# A nanobody on a helical surface of a Lotharella protein

A histidine stands near the very start of the target chain, offering a ring to lean against and nitrogens for hydrogen bonding. It belongs to a largely helical site on the Maintenance of Photosystem II under High light 2 C-terminal domain-containing protein from Lotharella, and the binder facing it is a nanobody. Every structure and effect described here is computed, and none comes from a binding measurement.

Target, possibly one domain of the protein: MAEHYVVQAVGKLLEISEEMESENLSTATETLFKPGPNGWVTPLVQTLSEMSTTAEQRQSCAALEKSLFQMCNAAESKNIEGMRTAYSSIYSSLYNWAAKTELEGTVHKMLI

Starting nanobody: EVQLVESGGGLVQAGGSLRLSCVASGISISNSVVAWYRQPPGNERDWVATIRRSVEAYADSVKGRFTVSRDNAKNTLYLQMNSLEPEDTATYYCWDNNADIWGQGTLVTVSS

In silico complex, binder last:
């Protein structure tokens, strides 16, 4: 059910964006760093990797994984500028993966 | 305790309409990503529609026929289903991203 993990990721990214705008970095970090299989990041990456059927989707999934790792590193370093840069990369990668799917509207409309 | 409770399901003829409700208690849904899913008999749970504030997104199979909406004063999510088809037969669930919880579901049966 790849749709659920994308919808969940959109919701979590919106929470993180609002928390960064409000300068609530510790809360944004908590939203990002729910560890293990109960978090949203690992299931998202795994599910999108399994569901990728085109070279474009595989490239977008790899870029998404890299960008999520960059955000985690920036959060651990308390680097809010790094988190904002990673956020933009996460959005682009997720949008590119969801392009030409039913989920494009969810990613595009809600994250703008 | 945080709960989502769906209602409004039932038996309807093809071409008919139904309005589903999902009442949230213990959490406000006014700023969260909330969504409707459906599980046809013997199949996986499929995404139907998502709303955050006033921004909506829909699965291709329901676009133009279903409308998601929210009443913040009643803390209630709605799904207006028009032009129903037998393929819309499923148990419908609501889901809230912030709490990561599901309702118990409401059964919709569309007869030909």
């Amino acid at each position: 059910m790849a749709e659920h993990y994308v919808v969940q990721a959109v919701g979590k990214l919106l929470e993180i964006s609002e928390e960064m705008e409000s300068e609530n970095l510790s809360t944004a970090t908590e939203t990002l760093f729910k560890p293990g299989p109960n978090g949203w990041v690992t299931p998202l990456v795994q599910t999108l990797s399994e569901m990728s059927t085109t070279a474009e989707q595989r490239q977008s999934c790899a870029a998404l994984e890299k960008s999520l790792f960059q955000m985690c590193n920036a959060a651990e370093s308390k680097n809010i500028e790094g988190m904002r840069t990673a956020y933009s990369s996460i959005y682009s990668s997720l949008y590119n993966w969801a392009a030409k799917t039913e989920l494009e509207g969810t990613v595009h409309k809600m994250l703008i | 305790e945080v709960q989502l409770v769906e209602s409004g399901g039932g038996l309807v003829q093809a071409g008919g309409s139904l309005r589903l409700s999902c009442v949230a208690s213990g959490i406000s849904i006014s700023n969260s990503v909330v969504a409707w899913y459906r599980q046809p008999p013997g199949n996986e749970r499929d995404w139907v529609a998502t709303i955050r504030r006033s921004v909506e997104a829909y699965a291709d199979s329901v676009k133009g026929r279903f409308t998601v909406s929210r009443d913040n004063a009643k803390n209630t999510l709605y799904l207006q289903m028009n032009s129903l088809e037998p393929e819309d037969t499923a148990t419908y669930y609501c889901w809230d991203n912030n709490a990561d919880i599901w309702g118990q579901g409401t059964l919709v049966t569309v007869s030909s």

Numbering runs sequentially along each chain, without an antibody scheme. The histidine is the target's H4, met by the binder's framework residues Y37 and W102 and by W95 of CDR3. Framework W47 covers the target's E3, V7, E102 and L103, while CDR2 spans from the target's L14 and E18 to its T106, K109 and M110. Each round changes the binder, starting from the best design so far, and is judged against that design.

## The rim of the site, CDR2 and CDR3

What happens when round 1 combines E56R in CDR2 with D100E in CDR3?

Prediction: The pair ranks far worse. E56 only grazes the target's K109 and M110, and D100 its Q8, yet the variant has no reliable pose. Arginine may be unwelcome near that lysine, though such faint contacts hardly explain so large a loss.

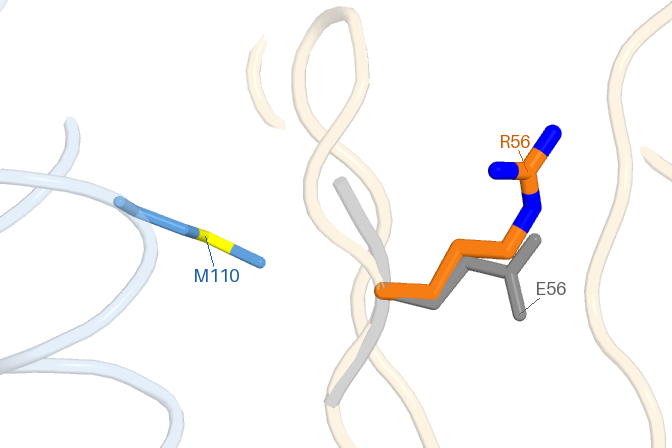
E56R is laid onto the earlier pose beside the target's M110, with the old side chain gray, the new one orange and target residues blue. These views use one predicted model apiece and draw its polar contacts as dashes; the text goes by what most predictions agree on, which may be fewer bonds.

How does round 2 fare with R52H in CDR2 and D100Y in CDR3?

Prediction: It underperforms badly in silico, and no dependable placement emerges. R52 lies against the target's L14 and forms a salt bridge with its E18. Histidine, shorter and mostly neutral, probably cannot do both, although the tyrosine near the target's Q8 may share the blame.

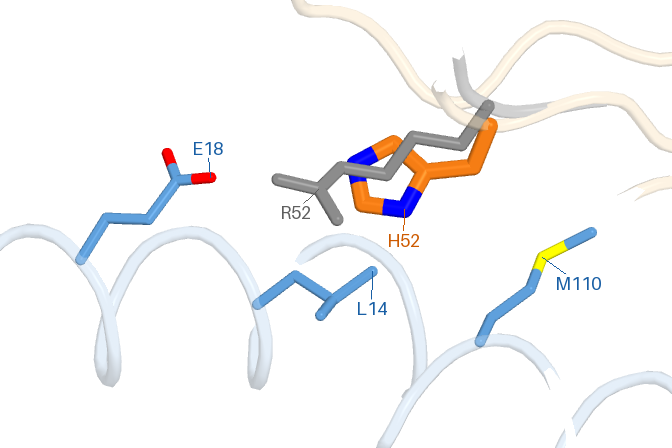
R52H is overlaid on the earlier pose with the target's L14, E18 and M110.

What if round 3 pairs E56R with D100W?

Prediction: This is expected to hurt greatly. The charge reversal near the target's K109 now comes with a bulky ring near its Q8, and again the model cannot place the binder. Either change could be responsible.

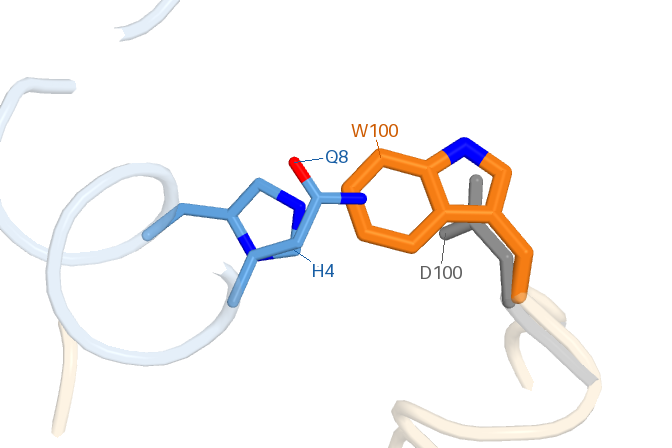
D100W is set on the earlier pose near the target's H4 and Q8.

Round 4 makes I51K and R53G, both in CDR2; what follows?

Prediction: The variant ranks much worse, with no trustworthy pose. I51 just brushes the target's M110, and R53 its E18, so little direct contact is at stake. A charge replacing a hydrophobic side chain, together with a flexible glycine, might unsettle the loop that carries R52.

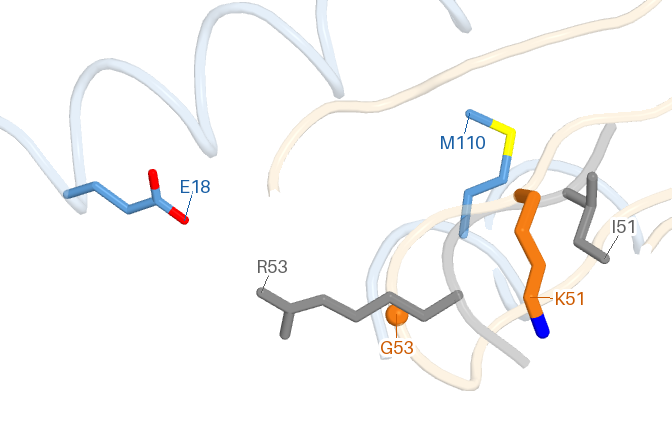
I51K and R53G appear with the target's E18 and M110.

What do R52K in CDR2 and N97H in CDR3 do in round 5?

Prediction: They are predicted to diminish binding sharply, leaving the pose unresolved. Lysine keeps the charge that R52 offers the target's E18, but with a smaller tip. N97 rests on the target's G11, where the helix has no side chain, and a histidine ring may fit that close approach poorly.

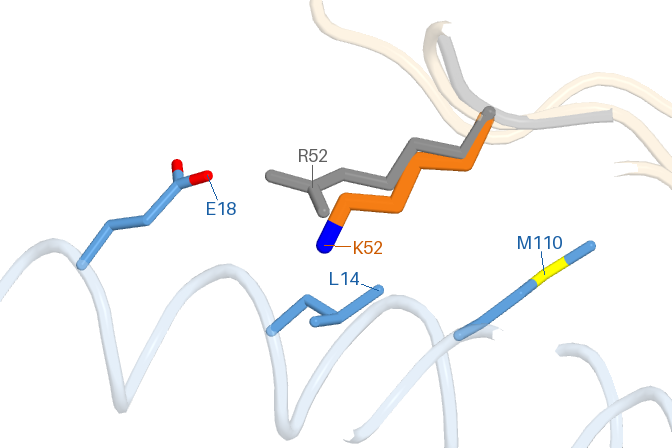
R52K is superimposed on the earlier pose by the target's L14, E18 and M110.

Where do the CDR2 changes R53F and E56R leave round 6?

Prediction: It ranks far worse and yields no credible complex. Phenylalanine removes a positive charge on the fringe of the target's E18, while arginine adds one near its K109. E56R has now lost with three different partners, which is suspicious but does not isolate it.

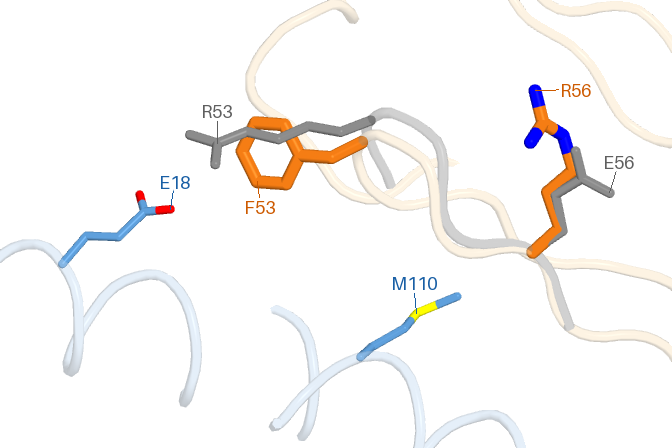
R53F and E56R are drawn on the earlier pose with the target's E18 and M110.

## CDR2 and the target's C-terminal end

How does round 7 compare, with V55G in CDR2 and N98H in CDR3?

Prediction: The pair is expected to hurt. V55 sits against the target's K109 and M110, whereas glycine keeps no steady contact. N98 skims the target's E15, and H98 does no more than skim K12, E15 and K34.

The pose also shifts. The binder's V33 gains contact and a backbone hydrogen bond with the target's E15, but W47 leaves E102 and L103, R52 loses its salt bridge, and the binder's D46 nears the like-charged E3. Valine may help hold CDR2 in place, though the two changes cannot be separated.

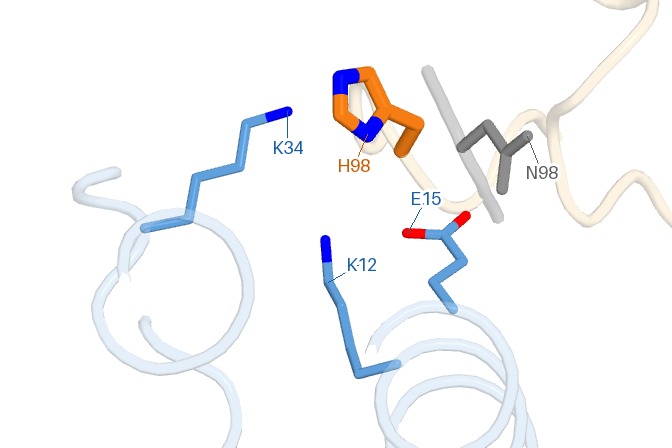
N98H is shown with the target's K12, E15 and K34.

What comes of I51D and R52D, neighbors in CDR2, in round 8?

Prediction: They underperform severely in silico, and the binder finds no clear seat. Aspartate at 52 would repel the target's E18 and offer little to its L14. The second aspartate puts another charge in place of a hydrophobic residue at the edge of the target's M110.

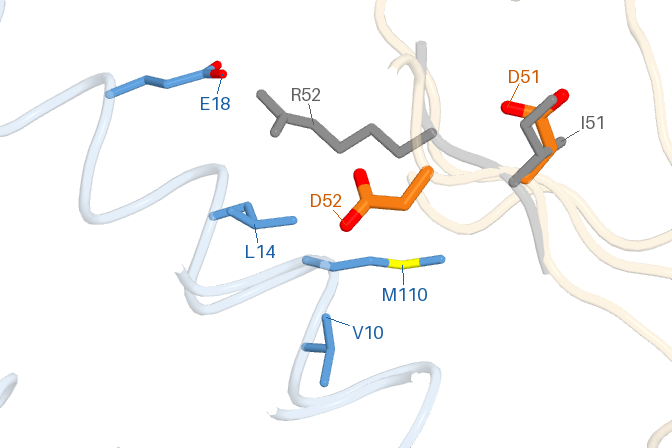
R52D and I51D are laid onto the earlier pose near the target's V10, L14, E18 and M110.

And what of round 9, with R52K and Y58N in CDR2?

Prediction: This variant ranks better, and both changes are carried forward. K52 gives up the salt bridge but stays on the target's L14 and adds its M110. Position 58 only grazes the target's E102, before and after. Nearby, the binder's T50 gains contact and a hydrogen bond with the target's T106, and A57 reaches its G105.

The gain may come from CDR2 settling more closely on this helix. Since lysine is tolerated here, N97H becomes the likelier culprit in round 5.

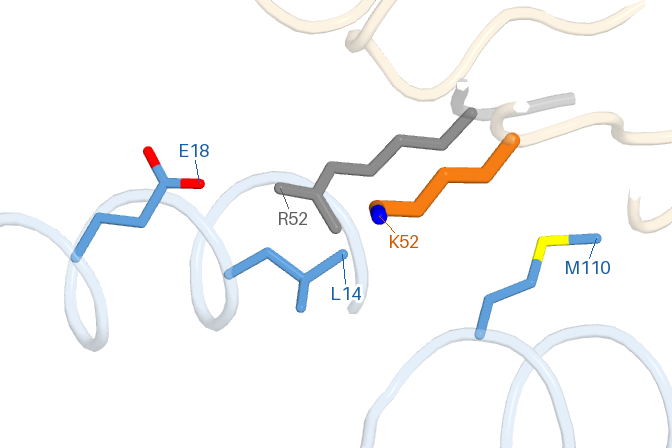
R52K is pictured with the target's L14, E18 and M110.

What happens in round 10 when CDR2 takes K52N and A57P?

Prediction: A steep drop in binding is predicted, with no reliable pose. Asparagine lacks the long carbon chain that K52 lays on the target's L14 and M110. Proline could distort the backbone just where A57 meets the target's G105 and T106.

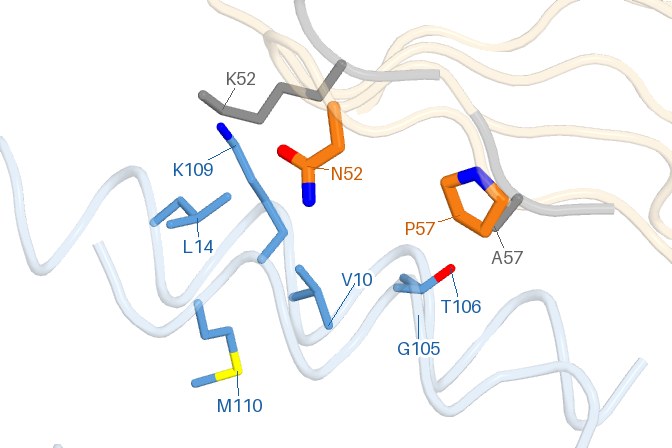
A57P and K52N appear among the target's V10, L14, G105, T106, K109 and M110.

## CDR3 and the target's N-terminal helix

How do A35L in CDR1 and N98W in CDR3 fare in round 11?

Prediction: They rank far worse, and the docking becomes uncertain. A35 makes marginal contact with the target's V7, as N98 does with its E15. Both replacements are larger, and a faint contact need not mean spare room, so crowding is a plausible cause.

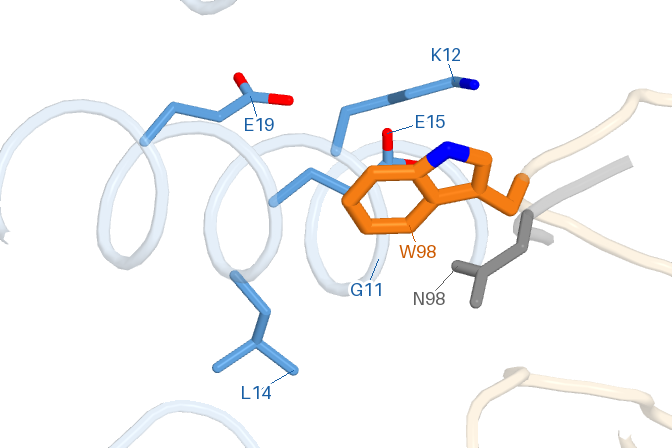
N98W is overlaid on the earlier pose with the target's G11, K12, L14, E15 and E19.

What if round 12 brings W95Y and N98Y to CDR3?

Prediction: The changes are expected to hurt a great deal, and no convincing complex forms in the model. W95 spreads across the target's H4 and Q8, which tyrosine's smaller ring may cover less well. Y98 again brings an aromatic side chain to the edge of the target's E15.

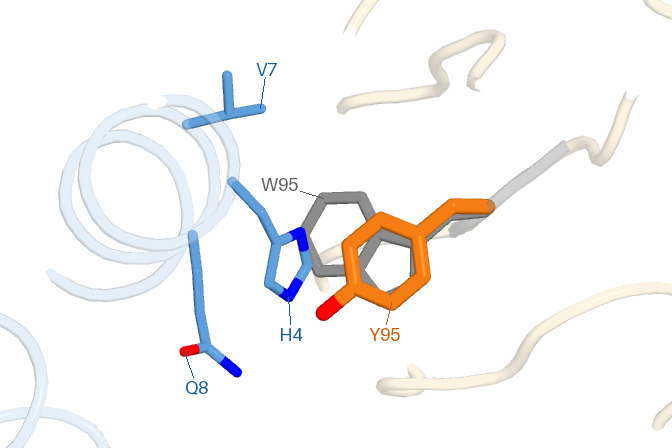
W95Y is set on the earlier pose beside the target's H4, V7 and Q8.

Round 13 joins I51T in CDR2 to D100I in CDR3; what is the result?

Prediction: The design underperforms heavily in silico and cannot be placed with confidence. The old residues scarcely meet the target's M110 and Q8, respectively, so lost contacts do not explain it. They may matter more for the shape of their loops.

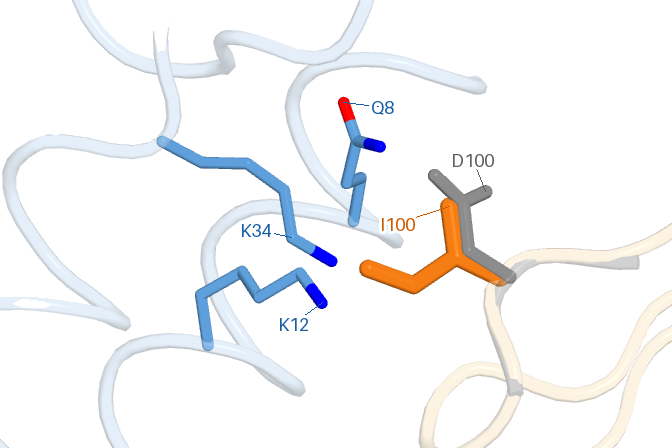
D100I is superimposed on the earlier pose near the target's Q8, K12 and K34.

What do N98M and D100S, both in CDR3, bring to round 14?

Prediction: They rank much worse, without a settled pose. The original side chains only brush the target's E15 and Q8, which leaves the cause unclear. Replacements for D100 have now been acidic, aromatic, aliphatic and small, all in losing pairs, so no simple rule of size or charge fits.

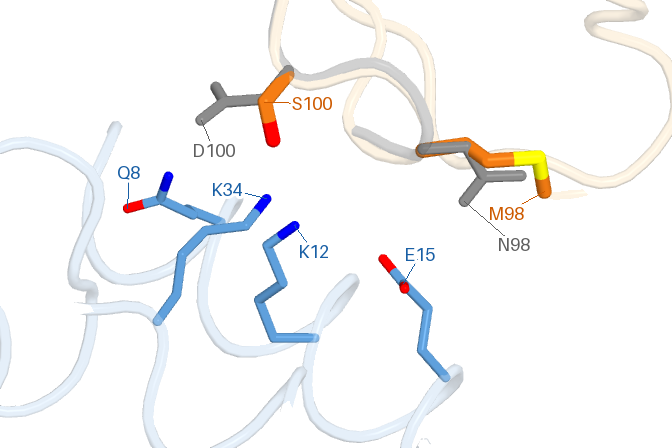
D100S and N98M are drawn on the earlier pose with the target's Q8, K12, E15 and K34.

## Around binder positions 52 and 57

How does round 15 turn out with K52R and A57S in CDR2?

Prediction: The pair is predicted to boost binding, and both changes are kept. Arginine retains lysine's contacts with the target's L14 and M110, restores the salt bridge to E18 and hydrogen bonds to the M110 backbone. S57 stays against the target's G105 and trades alanine's simple contact with T106 for a hydrogen bond to its backbone. The binder's N97 also gains a backbone hydrogen bond to the target's K12.

Both side chains appear to add polar links while preserving the close fit, so neither gets sole credit.

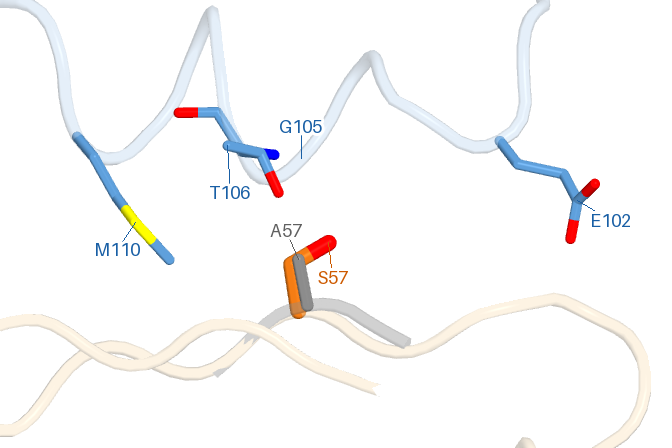
A57S is shown with the target's E102, G105, T106 and M110.

What follows from V33I in CDR1 and R52N in CDR2 in round 16?

Prediction: The variant ranks far worse, and its pose is undetermined. Asparagine is uncharged and probably too short to link the target's L14, E18 and M110 as R52 does. Isoleucine also adds bulk where V33 lies close on the target's G11.

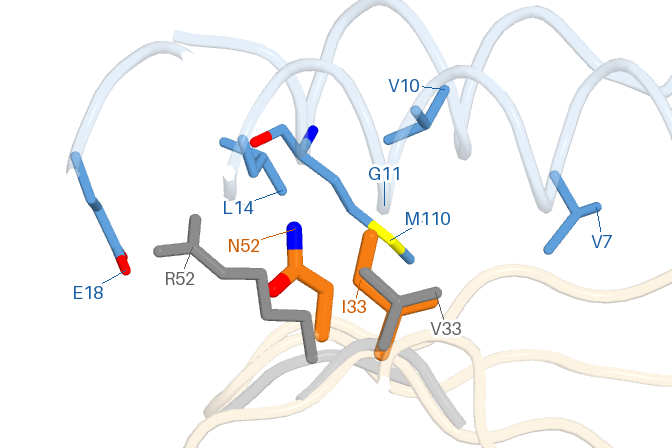
R52N and V33I are laid onto the earlier pose among the target's V7, V10, G11, L14, E18 and M110.

What about round 17, with S57T in CDR2 and W95N in CDR3?

Prediction: These changes are expected to hurt severely, and no dependable placement remains. Threonine keeps a hydroxyl for the target's T106 backbone but adds a methyl near its G105. Asparagine removes the broad ring covering the target's H4 and Q8, which seems the greater disruption.

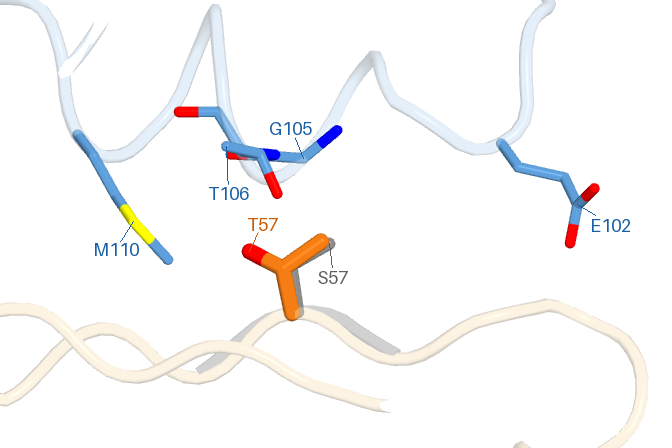
S57T is overlaid on the earlier pose with the target's E102, G105, T106 and M110.

## What this target wants

The best design overall comes from round 15: EVQLVESGGGLVQAGGSLRLSCVASGISISNSVVAWYRQPPGNERDWVATIRRSVESNADSVKGRFTVSRDNAKNTLYLQMNSLEPEDTATYYCWDNNADIWGQGTLVTVSS

With R52 restored, it differs from the start only by A57S and Y58N. It ranks far better than the start, although its predicted interface is only moderately confident.

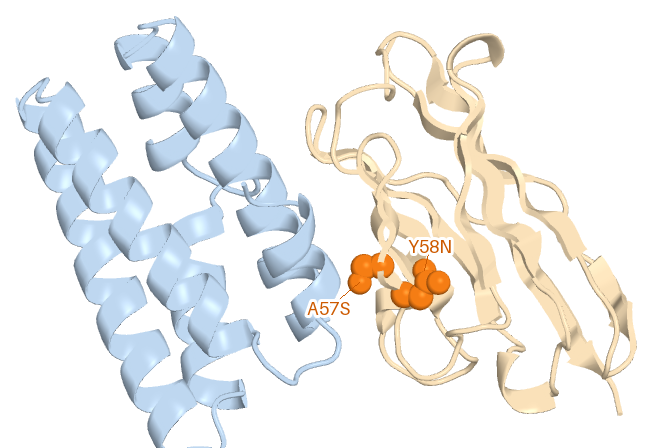
The whole final complex shows the target in pale blue and the binder in pale orange, with side chains that differ from the start as orange spheres.

The predictions favor a long, positive side chain at binder position 52, lying across the target's L14 and M110, with arginine also reaching E18. They favor a small residue at 57, where serine can bond to the target's T106 backbone, together with N58. The binder's T50 and V55 complete this side by meeting the target's T106, K109 and M110.

Across the site, the favored design keeps aromatic Y37, W95 and W102 around the target's H4, and W47 over its V7 and L103. Compact V33 and N97 sit on the target's G11, with N97 also hydrogen bonding to E15.

The predictions argue against short or acidic residues at binder position 52, glycine at 55, arginine at 56, proline at 57, smaller residues at 95 and extra bulk at 33, 35, 97 or 98. They also favor keeping I51, R53 and D100, however lightly these touch the target. Because every change comes paired with another, each caution about a single position remains an inference.